Biochemist: The target is a MerR family transcriptional regulator from Lactobacillaceae: MNIQQVAAELLISPDTIRRWERLGMIPPIKRDNNGIRNLTKRDLQWLKFAKLLHAMNISSDFQIEYVKLVMLGKYATLARQTFVEEKLAQLQADYQCLVKQIKQIEQLVENEELD

The starting binder is an antibody Fv, numbered sequentially along each chain: VH: EVQLVESGGGLVQPGGSLRLSCAASGFTFSSFDYNWVRQAPGKGLEWVGEIDSFLLGYTTHYAESVKGRFTISRDDSKNSLYLQMNSLKTEDTAVYYCARDSYNPFASDRYLEEPAPWGQGTTVTVSS VL: DIVMTQTPLSLSVTPGQPASISCKSSQSLLDSQGYNDLNWVLQKPGQSPQRLIYEASNRASGVPDRFSGSGSGTDFTLKISRVEAEDVGVYYCMQAYNFTTFGQGTKLEIK

Folding the sequences together gives this model.
């Protein structure tokens, strides 16, 4: 697959794909003899994952470090697990904070105290 | 035990429709990608398509021979995988298998040690 | 699309003798992580397919060590050092480099 086909399938721009590779948000994409990106299902899977994390407002820094840990292989398994667990805990805390804030706003609306 | 069970096969006329189901048990259904594979009588295995897990956005991919006619879907709350087959042709006559993918591109050990289950198959016959 | 070509398509072997099956792909299956995305699958008579070899050379859990896979890029081989009666069935190579494609299958029979 070429970059235009993958970009069309994922509904992201070719420039986004190039930027994500350059930043290390996905592993390096293999090039053909002419230096043209030859994207595979494996590259597509990494791009789908990056797209999901972006939609969840998870920082590119998290994605970049995660890719580094995966590329280090099984010797980094514990570090990778810890890294993900810490991020999950952060997301859970943010969710609880948001739930609390929504309840406070709902109370203001019910009491007509938005002024 | 880890199990996949296909159902919904039968006899259908050309141009007709049929929906296959694949019920999973004994493992966390939502964590995996799934494939449909078919085998025409006396022939080899042919990949039909796949559906990704939540982590990859539930996206689907199809073999060219079925693209536009077949639709793969899943319901993680029911531990079930589906294949909707429309505009059926005699060439679609086959045993249809569902299979769990044990591949994980994000892990250093890209394949899970545990066997990836295949169902027993369900037979679809498309004839006048 | 990646085309997978198996040879031979049929193989008749005396028990205890070796068997060898070739699989060739129309393009390299060596991915950017350095793995060959090729699997071997066996379908025994009346059964669903089962995985034998993954990533060209790794035996799946429970597969006897008389099965071995080798090769890289476009050329791959499955070998059975000593064929047993339970090895009867159809052997498929399967690429996982760009979605999935099966070879035509090789039917193994006992003489």
């Amino acid at each position: 697959m070429n970059i235009q086909q993958v970009a069309a399938e994922l509904l992201i721009s070719p420039d986004t794909i190039r930027r994500w590779e350059r930043l290390g948000m996905i592993p390096p994409i293999k090039r053909d003899n002419n230096g043209i990106r030859n994207l595979t299902k494996r590259d597509l899977q990494w791009l789908k994952f990056a797209k999901l994390l972006h939609a969840m407002n998870i920082s590119s820094d998290f994605q970049i470090e995660y890719v580094k840990l995966v590329m280090l292989g099984k010797y980094a398994t514990l570090a990778r697990q810890t890294f993900v667990e810490e991020k999950l805990a952060q997301l859970q805390a943010d969710y609880q904070c948001l739930v609390k804030q929504i309840k406070q706003i709902e109370q203001l609306v019910e009491n007509e105290e938005l002024d | 035990e880890v199990q996949l069970v296909e159902s919904g096969g039968g006899l259908v006329q050309p141009g007709g429709s049929l929906r296959l189901s694949c019920a999973a048990s004994g493992f966390t259904f939502s964590s995996f990608d799934y494939n449909w594979v078919r085998q025409a009588p006396g022939k080899g295995l042919e990949w039909v398509g796949e559906i990704d897990s939540f982590l990859l956005g539930y996206t689907t991919h199809y073999a060219e021979s079925v693209k536009g006619r077949f639709t793969i879907s899943r319901d993680d709350s029911k531990n079930s995988l589906y294949l909707q087959m429309n505009s059926l042709k005699t060439e679609d006559t086959a045993v249809y298998y569902c299979a769990r993918d044990s591949y994980n591109p994000f892990a250093s050990d890209r394949y899970l040690e545990e066997p990836a289950p295949w169902g027993q198959g369900t037979t679809v016959t498309v004839s006048s | 699309d990646i085309v997978m070509t198996q040879t031979p398509l049929s193989l008749s072997v005396t028990p205890g003798q070796p068997a060898s099956i070739s699989c060739k792909s129309s393009q390299s299956l060596l991915d950017s992580q350095g793995y060959n995305d090729l699997n071997w699958v066996l379908q025994k008579p009346g059964q669903s397919p089962q995985r034998l070899i993954y990533e060209a050379s790794n035996r799946a859990s429970g597969v006897p060590d008389r099965f071995s896979g080798s090769g890289s890029g476009t050329d791959f081989t499955l070998k059975i050092s000593r064929v047993e009666a339970e090895d009867v069935g159809v052997y498929y190579c399967m690429q996982a480099y760009n979605f999935t494609t099966f070879g035509q299958g090789t039917k193994l029979e006992i003489k």

Where do they meet?

Structural biologist: Mainly along a target helix offering basic Lys41, Arg42 and Lys48, polar Gln45, and aromatic Trp46 and Phe49. I call binder residues heavy or light; the rest are the target's. All structures and binding effects here come from computation, not measurement.

Biochemist: Does heavy F54Y+L56D+Y103F with light Y97F favour or disfavour predicted binding?

Structural biologist: Heavy Phe54 rests on Leu52, heavy Leu56 on Gln45 and Lys48, and light Tyr97 on Thr40; heavy Tyr103 hydrogen-bonds to Arg42. The edits disfavour predicted binding. No reliable pose emerges, though losing that hydrogen bond may contribute.

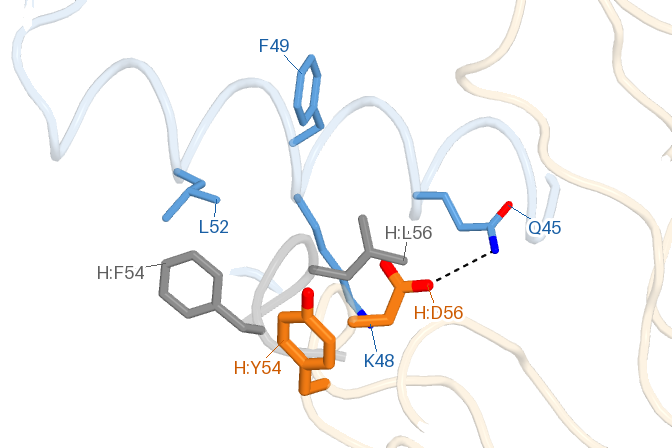
Heavy L56D+F54Y near Gln45, Lys48 and Leu52, with old side chains gray, new ones orange and target residues blue. Throughout, dashed lines are the polar contacts of just the one model drawn; a bond that most other predictions lack is treated as absent in the text.

Biochemist: True or false: heavy E50Y with light S32R+D37N+Y97P is predicted to bind less well than the parent sequence.

Structural biologist: Heavy Glu50 and light Asp37 form salt bridges with Lys41 and Arg42 respectively; light Ser32 grazes Pro28 and Lys30, and light Tyr97 meets Thr40. True, predicted binding is far poorer. The pose is uncertain, but removing two acids and adding arginine probably suits this basic site badly.

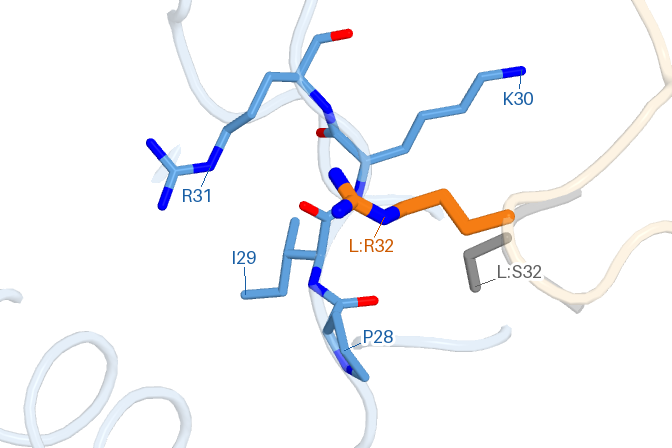
Light S32R, laid onto the parent pose, near Pro28 and Lys30.

Biochemist: Does heavy L55N+L56V+S108V weaken or strengthen the predicted grip?

Structural biologist: The two leucines cover Phe49, Gln45 and Lys48, and the serine sits against Gly73. The modelled grip weakens. Without a dependable pose, I can only suspect lost hydrophobic packing.

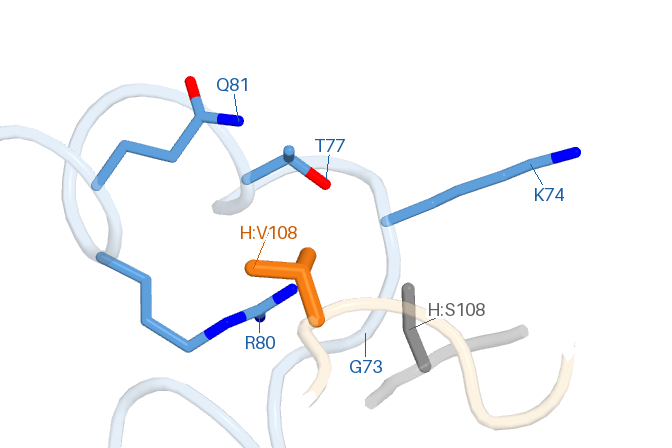
Heavy S108V, laid onto the parent pose, near Gly73 and Lys74.

Biochemist: Is complex formation favoured or disfavoured by heavy S108T with light L30K+A96E+N98Y?

Structural biologist: Heavy Ser108 meets Gly73, the backbones of light Leu30 and Ala96 hydrogen-bond to Lys30 and Arg42 respectively, and light Asn98 brushes Met1. Neither; the prediction is about level, so the parent sequence stays. Light Tyr98 packs against Met1, but the backbone bond to Arg42 goes, so gains and losses may cancel.

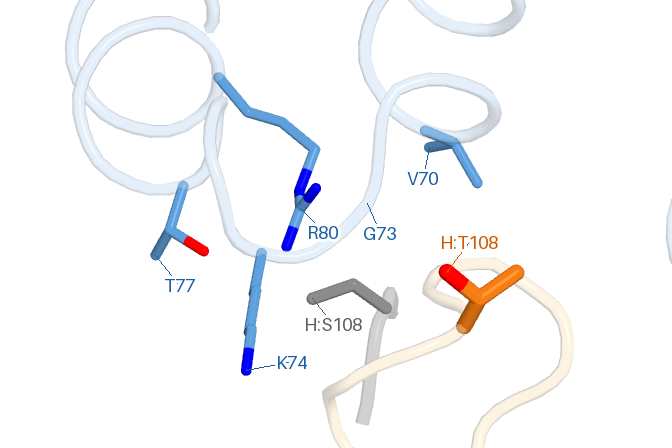
Heavy S108T near Val70, Gly73 and Lys74.

Biochemist: Is heavy E50A+Y103E+F106R with light S32Y expected to be a better binder?

Structural biologist: Heavy Glu50 pairs with Lys41, heavy Tyr103 holds Arg42, and heavy Phe106 nestles among Trp46, Phe49 and Tyr66; light Ser32 skims Pro28. No, it is predicted to be far poorer, with no trustworthy pose. Plausibly, losing a salt bridge and putting charge among aromatic rings both cost.

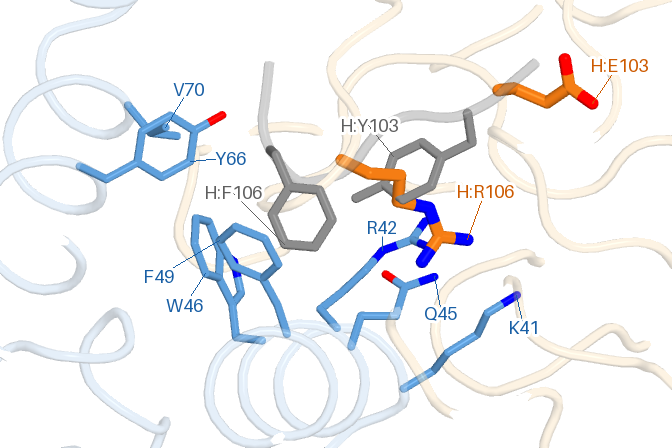
Heavy F106R+Y103E, laid onto the parent pose, near Arg42, Trp46 and Phe49.

Biochemist: Does heavy L55F+R110G with light Q33Y+F99W favour modelled binding?

Structural biologist: Heavy Leu55 touches Phe49, heavy Arg110 lies near the similarly charged Arg42, light Gln33 grazes Met71, and light Phe99 leans on Lys41. The edits disfavour computed binding. The pose is unresolved; three larger side chains may outweigh any relief from repulsion.

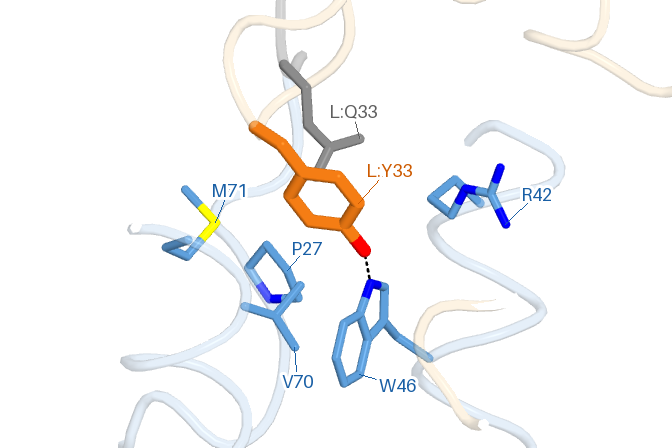
Light Q33Y near Pro27, Val70 and Met71.

Biochemist: True or false: heavy Y103K+F106V with light D37R is expected to bind less well.

Structural biologist: Heavy Tyr103 and light Asp37 both hold Arg42, while heavy Phe106 occupies the aromatic patch. True, as modelled. The valine still reaches that patch, but the lysine finds no stable partner and light Arg37 sits near Arg42, suggesting charge repulsion.

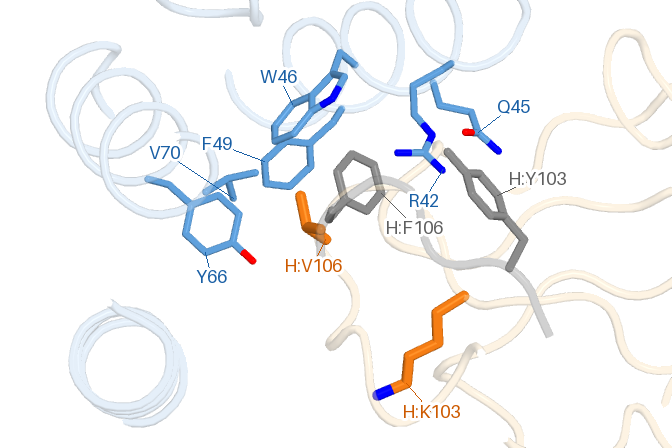
Heavy F106V+Y103K near Arg42, Trp46, Phe49 and Tyr66.

Biochemist: What happens to the modelled grip with heavy L56R+Y103L+Y111R and light N98D?

Structural biologist: Heavy Leu56 lies against Gln45 and Lys48; heavy Tyr103 bonds to Arg42, which heavy Tyr111 just reaches; light Asn98 brushes Met1. The predicted grip weakens greatly. No clear pose results, but arginines beside Lys48 and Arg42 would probably be repelled.

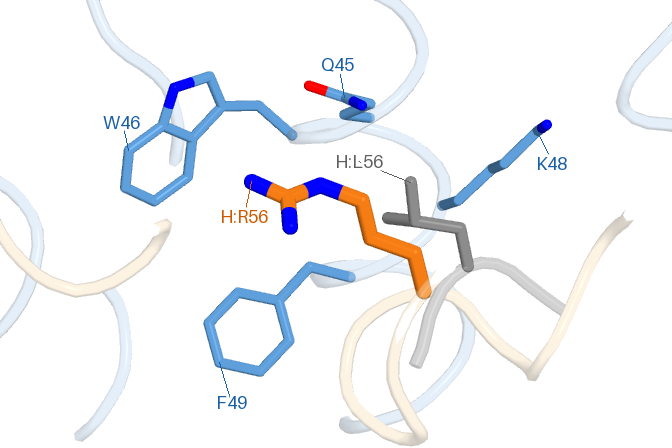
Heavy L56R near Gln45, Lys48 and Phe49.

Biochemist: Is complex formation favoured by heavy A107L+D109E with light D37L+N98T?

Structural biologist: Heavy Ala107 grazes Arg80, heavy Asp109 has no lasting contact, light Asp37 pairs with Arg42, and light Asn98 brushes Met1. Formation is predicted to be favoured, and this becomes the parent sequence. Heavy Glu109 now packs against Gly73, light Leu37 against Arg42, and light Thr98 against Met1, while heavy Leu107 has no steady partner. Heavy Asp33 and Tyr103 gain hydrogen bonds to Gln45 and Trp46 respectively. Together these may repay the lost salt bridge.

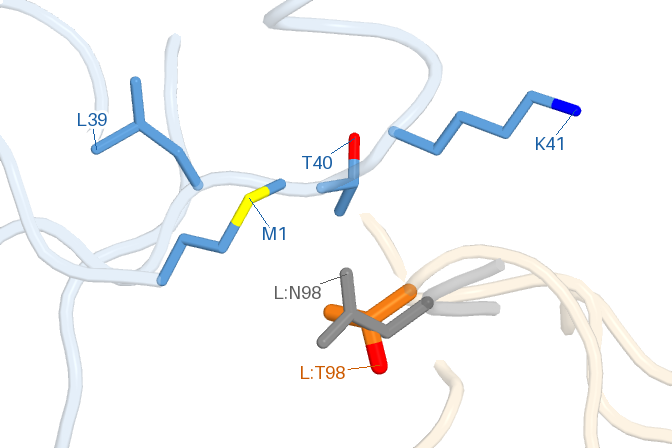
Light N98T near Met1, Thr40 and Lys41.

Biochemist: Is heavy P105S+E109V with light Q33W+F99W predicted to be a better binder than that?

Structural biologist: Heavy Pro105 contacts Gln45, Trp46 and Tyr66; heavy Glu109 meets Gly73; light Gln33 meets Pro27; light Phe99 covers Met1, Lys41 and Leu44. No, it is computed to be poorer. Light Trp33 adds packing against Val70 and Met71, but heavy Ser105 disengages and heavy Tyr103 loses its Trp46 bond, which may matter more.

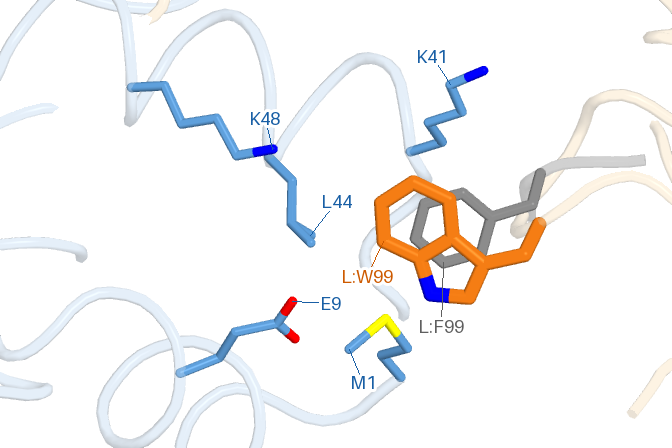
Light F99W near Met1, Lys41 and Leu44.

Biochemist: Does heavy S53G+E109S with light T98N favour or disfavour computed binding?

Structural biologist: Heavy Ser53 has no regular partner, heavy Glu109 touches Gly73, and light Thr98 touches Met1. The edits disfavour predicted binding. Both contacts fade, along with the Trp46 bond, suggesting that these peripheral positions help seat the binder.

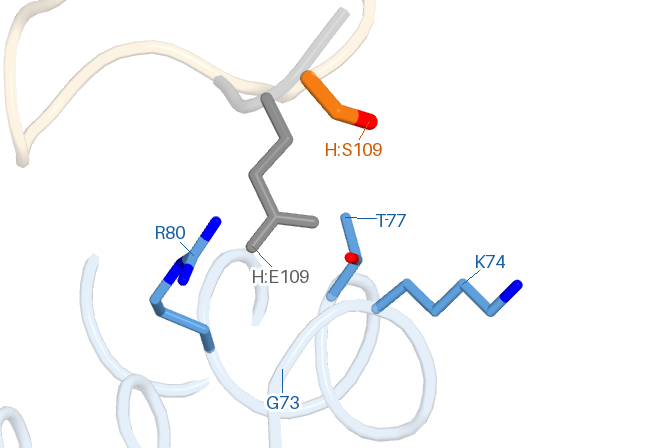
Heavy E109S near Gly73, Lys74 and Arg80.

Biochemist: True or false: heavy L55Y with light Q33W+Y97S+T98Y is predicted to bind less well.

Structural biologist: In that order, the old residues rest on Leu52, Pro27, Thr40 and Met1. True, and by a large predicted margin. Light Ser97 keeps a backbone bond with Lys41 but loses the Thr40 packing, and the hydrogen bonds to Gln45 and Trp46 go. New contacts elsewhere apparently cannot compensate.

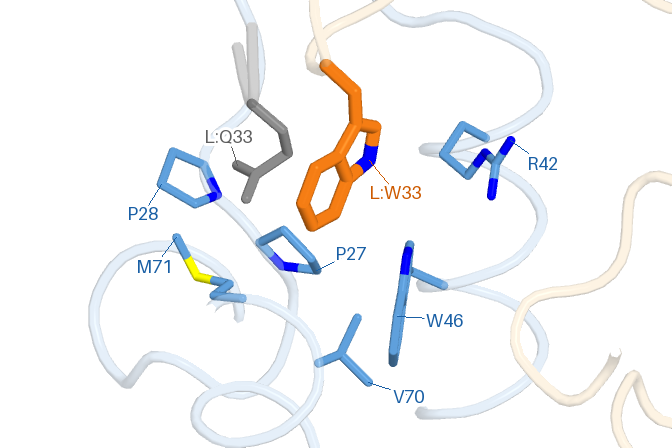
Light Q33W near Pro27, Arg42 and Met71.

Biochemist: Does heavy F106W with light S32W+E55D+Y97Q weaken or strengthen the predicted grip?

Structural biologist: Heavy Phe106 lies on Phe49, light Ser32 hydrogen-bonds to the Pro28 backbone, light Glu55 forms a salt bridge with Arg42, and light Tyr97 covers Thr40. The modelled grip weakens sharply. Light Trp32 lies against Trp46, heavy Tyr103 and Pro105 lose that residue, and light Asp55 lets go of Arg42. Possibly the tryptophan crowds the heavy loop and the shorter acid cannot reach.

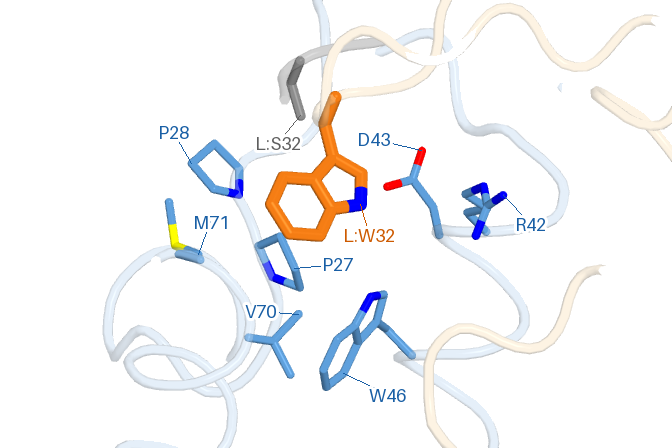
Light S32W near Pro27, Trp46, Val70 and Met71.

Biochemist: Is complex formation favoured by heavy P105T+F106S with light L37Y+F99W?

Structural biologist: The heavy pair covers Gln45, Trp46 and Phe49, light Leu37 meets Arg42, and light Phe99 spans Met1, Lys41 and Leu44. Formation is disfavoured in the prediction. Both light replacements keep their packing, but heavy Thr105 loses contact, and the Trp46 bond and Arg42 salt bridge disappear, which likely explains the decline.

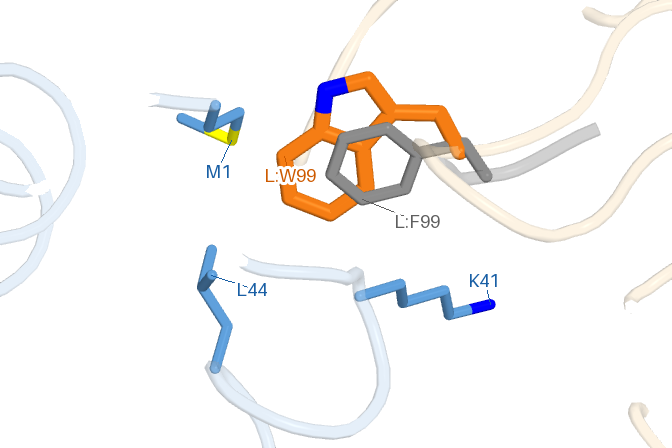
Light F99W beside Met1, Lys41 and Leu44.

Biochemist: Is heavy N104G with light Y35K+T100S expected to be a better binder?

Structural biologist: Heavy Asn104 skims Gln45, light Tyr35 skims Arg42, and light Thr100 makes no consistent contact. Yes, it is predicted to be better, and becomes the parent sequence. The new residues add no contacts themselves, but heavy Pro105 gains Phe49, heavy Phe106 gains Val84, and light Ser32 gains Ile29. Glycine may let the heavy loop settle, though no design isolates it.

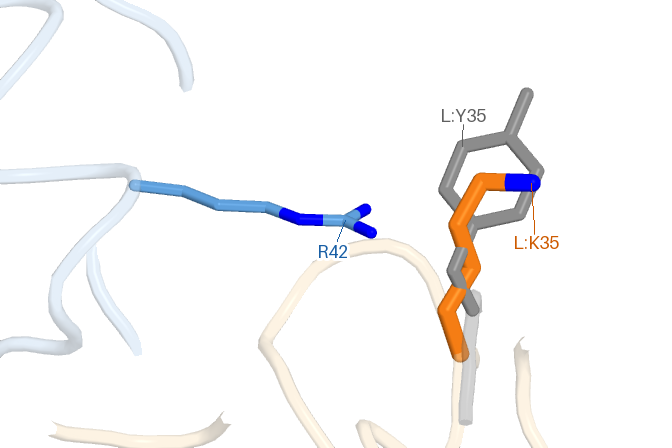
Light Y35K near Arg42.

Biochemist: Which design is best overall?

Structural biologist: The one carrying heavy N104G+A107L+D109E and light Y35K+D37L+N98T+T100S. Its interface is confidently modelled, and its predicted binding is far better than the start's: VH: EVQLVESGGGLVQPGGSLRLSCAASGFTFSSFDYNWVRQAPGKGLEWVGEIDSFLLGYTTHYAESVKGRFTISRDDSKNSLYLQMNSLKTEDTAVYYCARDSYGPFLSERYLEEPAPWGQGTTVTVSS VL: DIVMTQTPLSLSVTPGQPASISCKSSQSLLDSQGKNLLNWVLQKPGQSPQRLIYEASNRASGVPDRFSGSGSGTDFTLKISRVEAEDVGVYYCMQAYTFSTFGQGTKLEIK

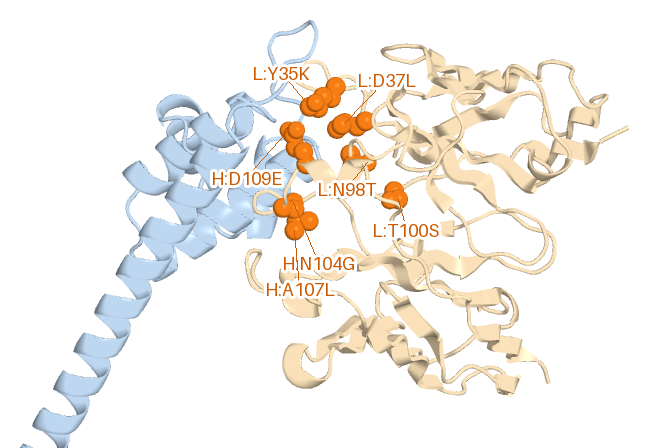
The final complex, with the target pale blue, the binder pale orange and changed side chains as orange spheres.

Biochemist: So what does this target want?

Structural biologist: The predictions favour acids facing its basic residues: heavy Glu50 and Asp101 at Lys41, heavy Asp52 at Lys48, and light Glu55 at Arg42, with light Leu37 packing alongside. Centrally, they favour heavy Tyr103 hydrogen-bonding to Trp46, heavy Asp33 to Gln45, and nonpolar heavy Leu56, Pro105 and Phe106 around Phe49. At the edges, they favour small light Ser32 by Pro28, aromatic light Tyr97 on Thr40, and light Phe99 on Lys41.

They argue against positive charge at heavy 56, 103 or 106 or light 37, replacing heavy Pro105, and enlarging light 32, 33 or 99. Since the edits come in groups, each single-position preference remains an inference.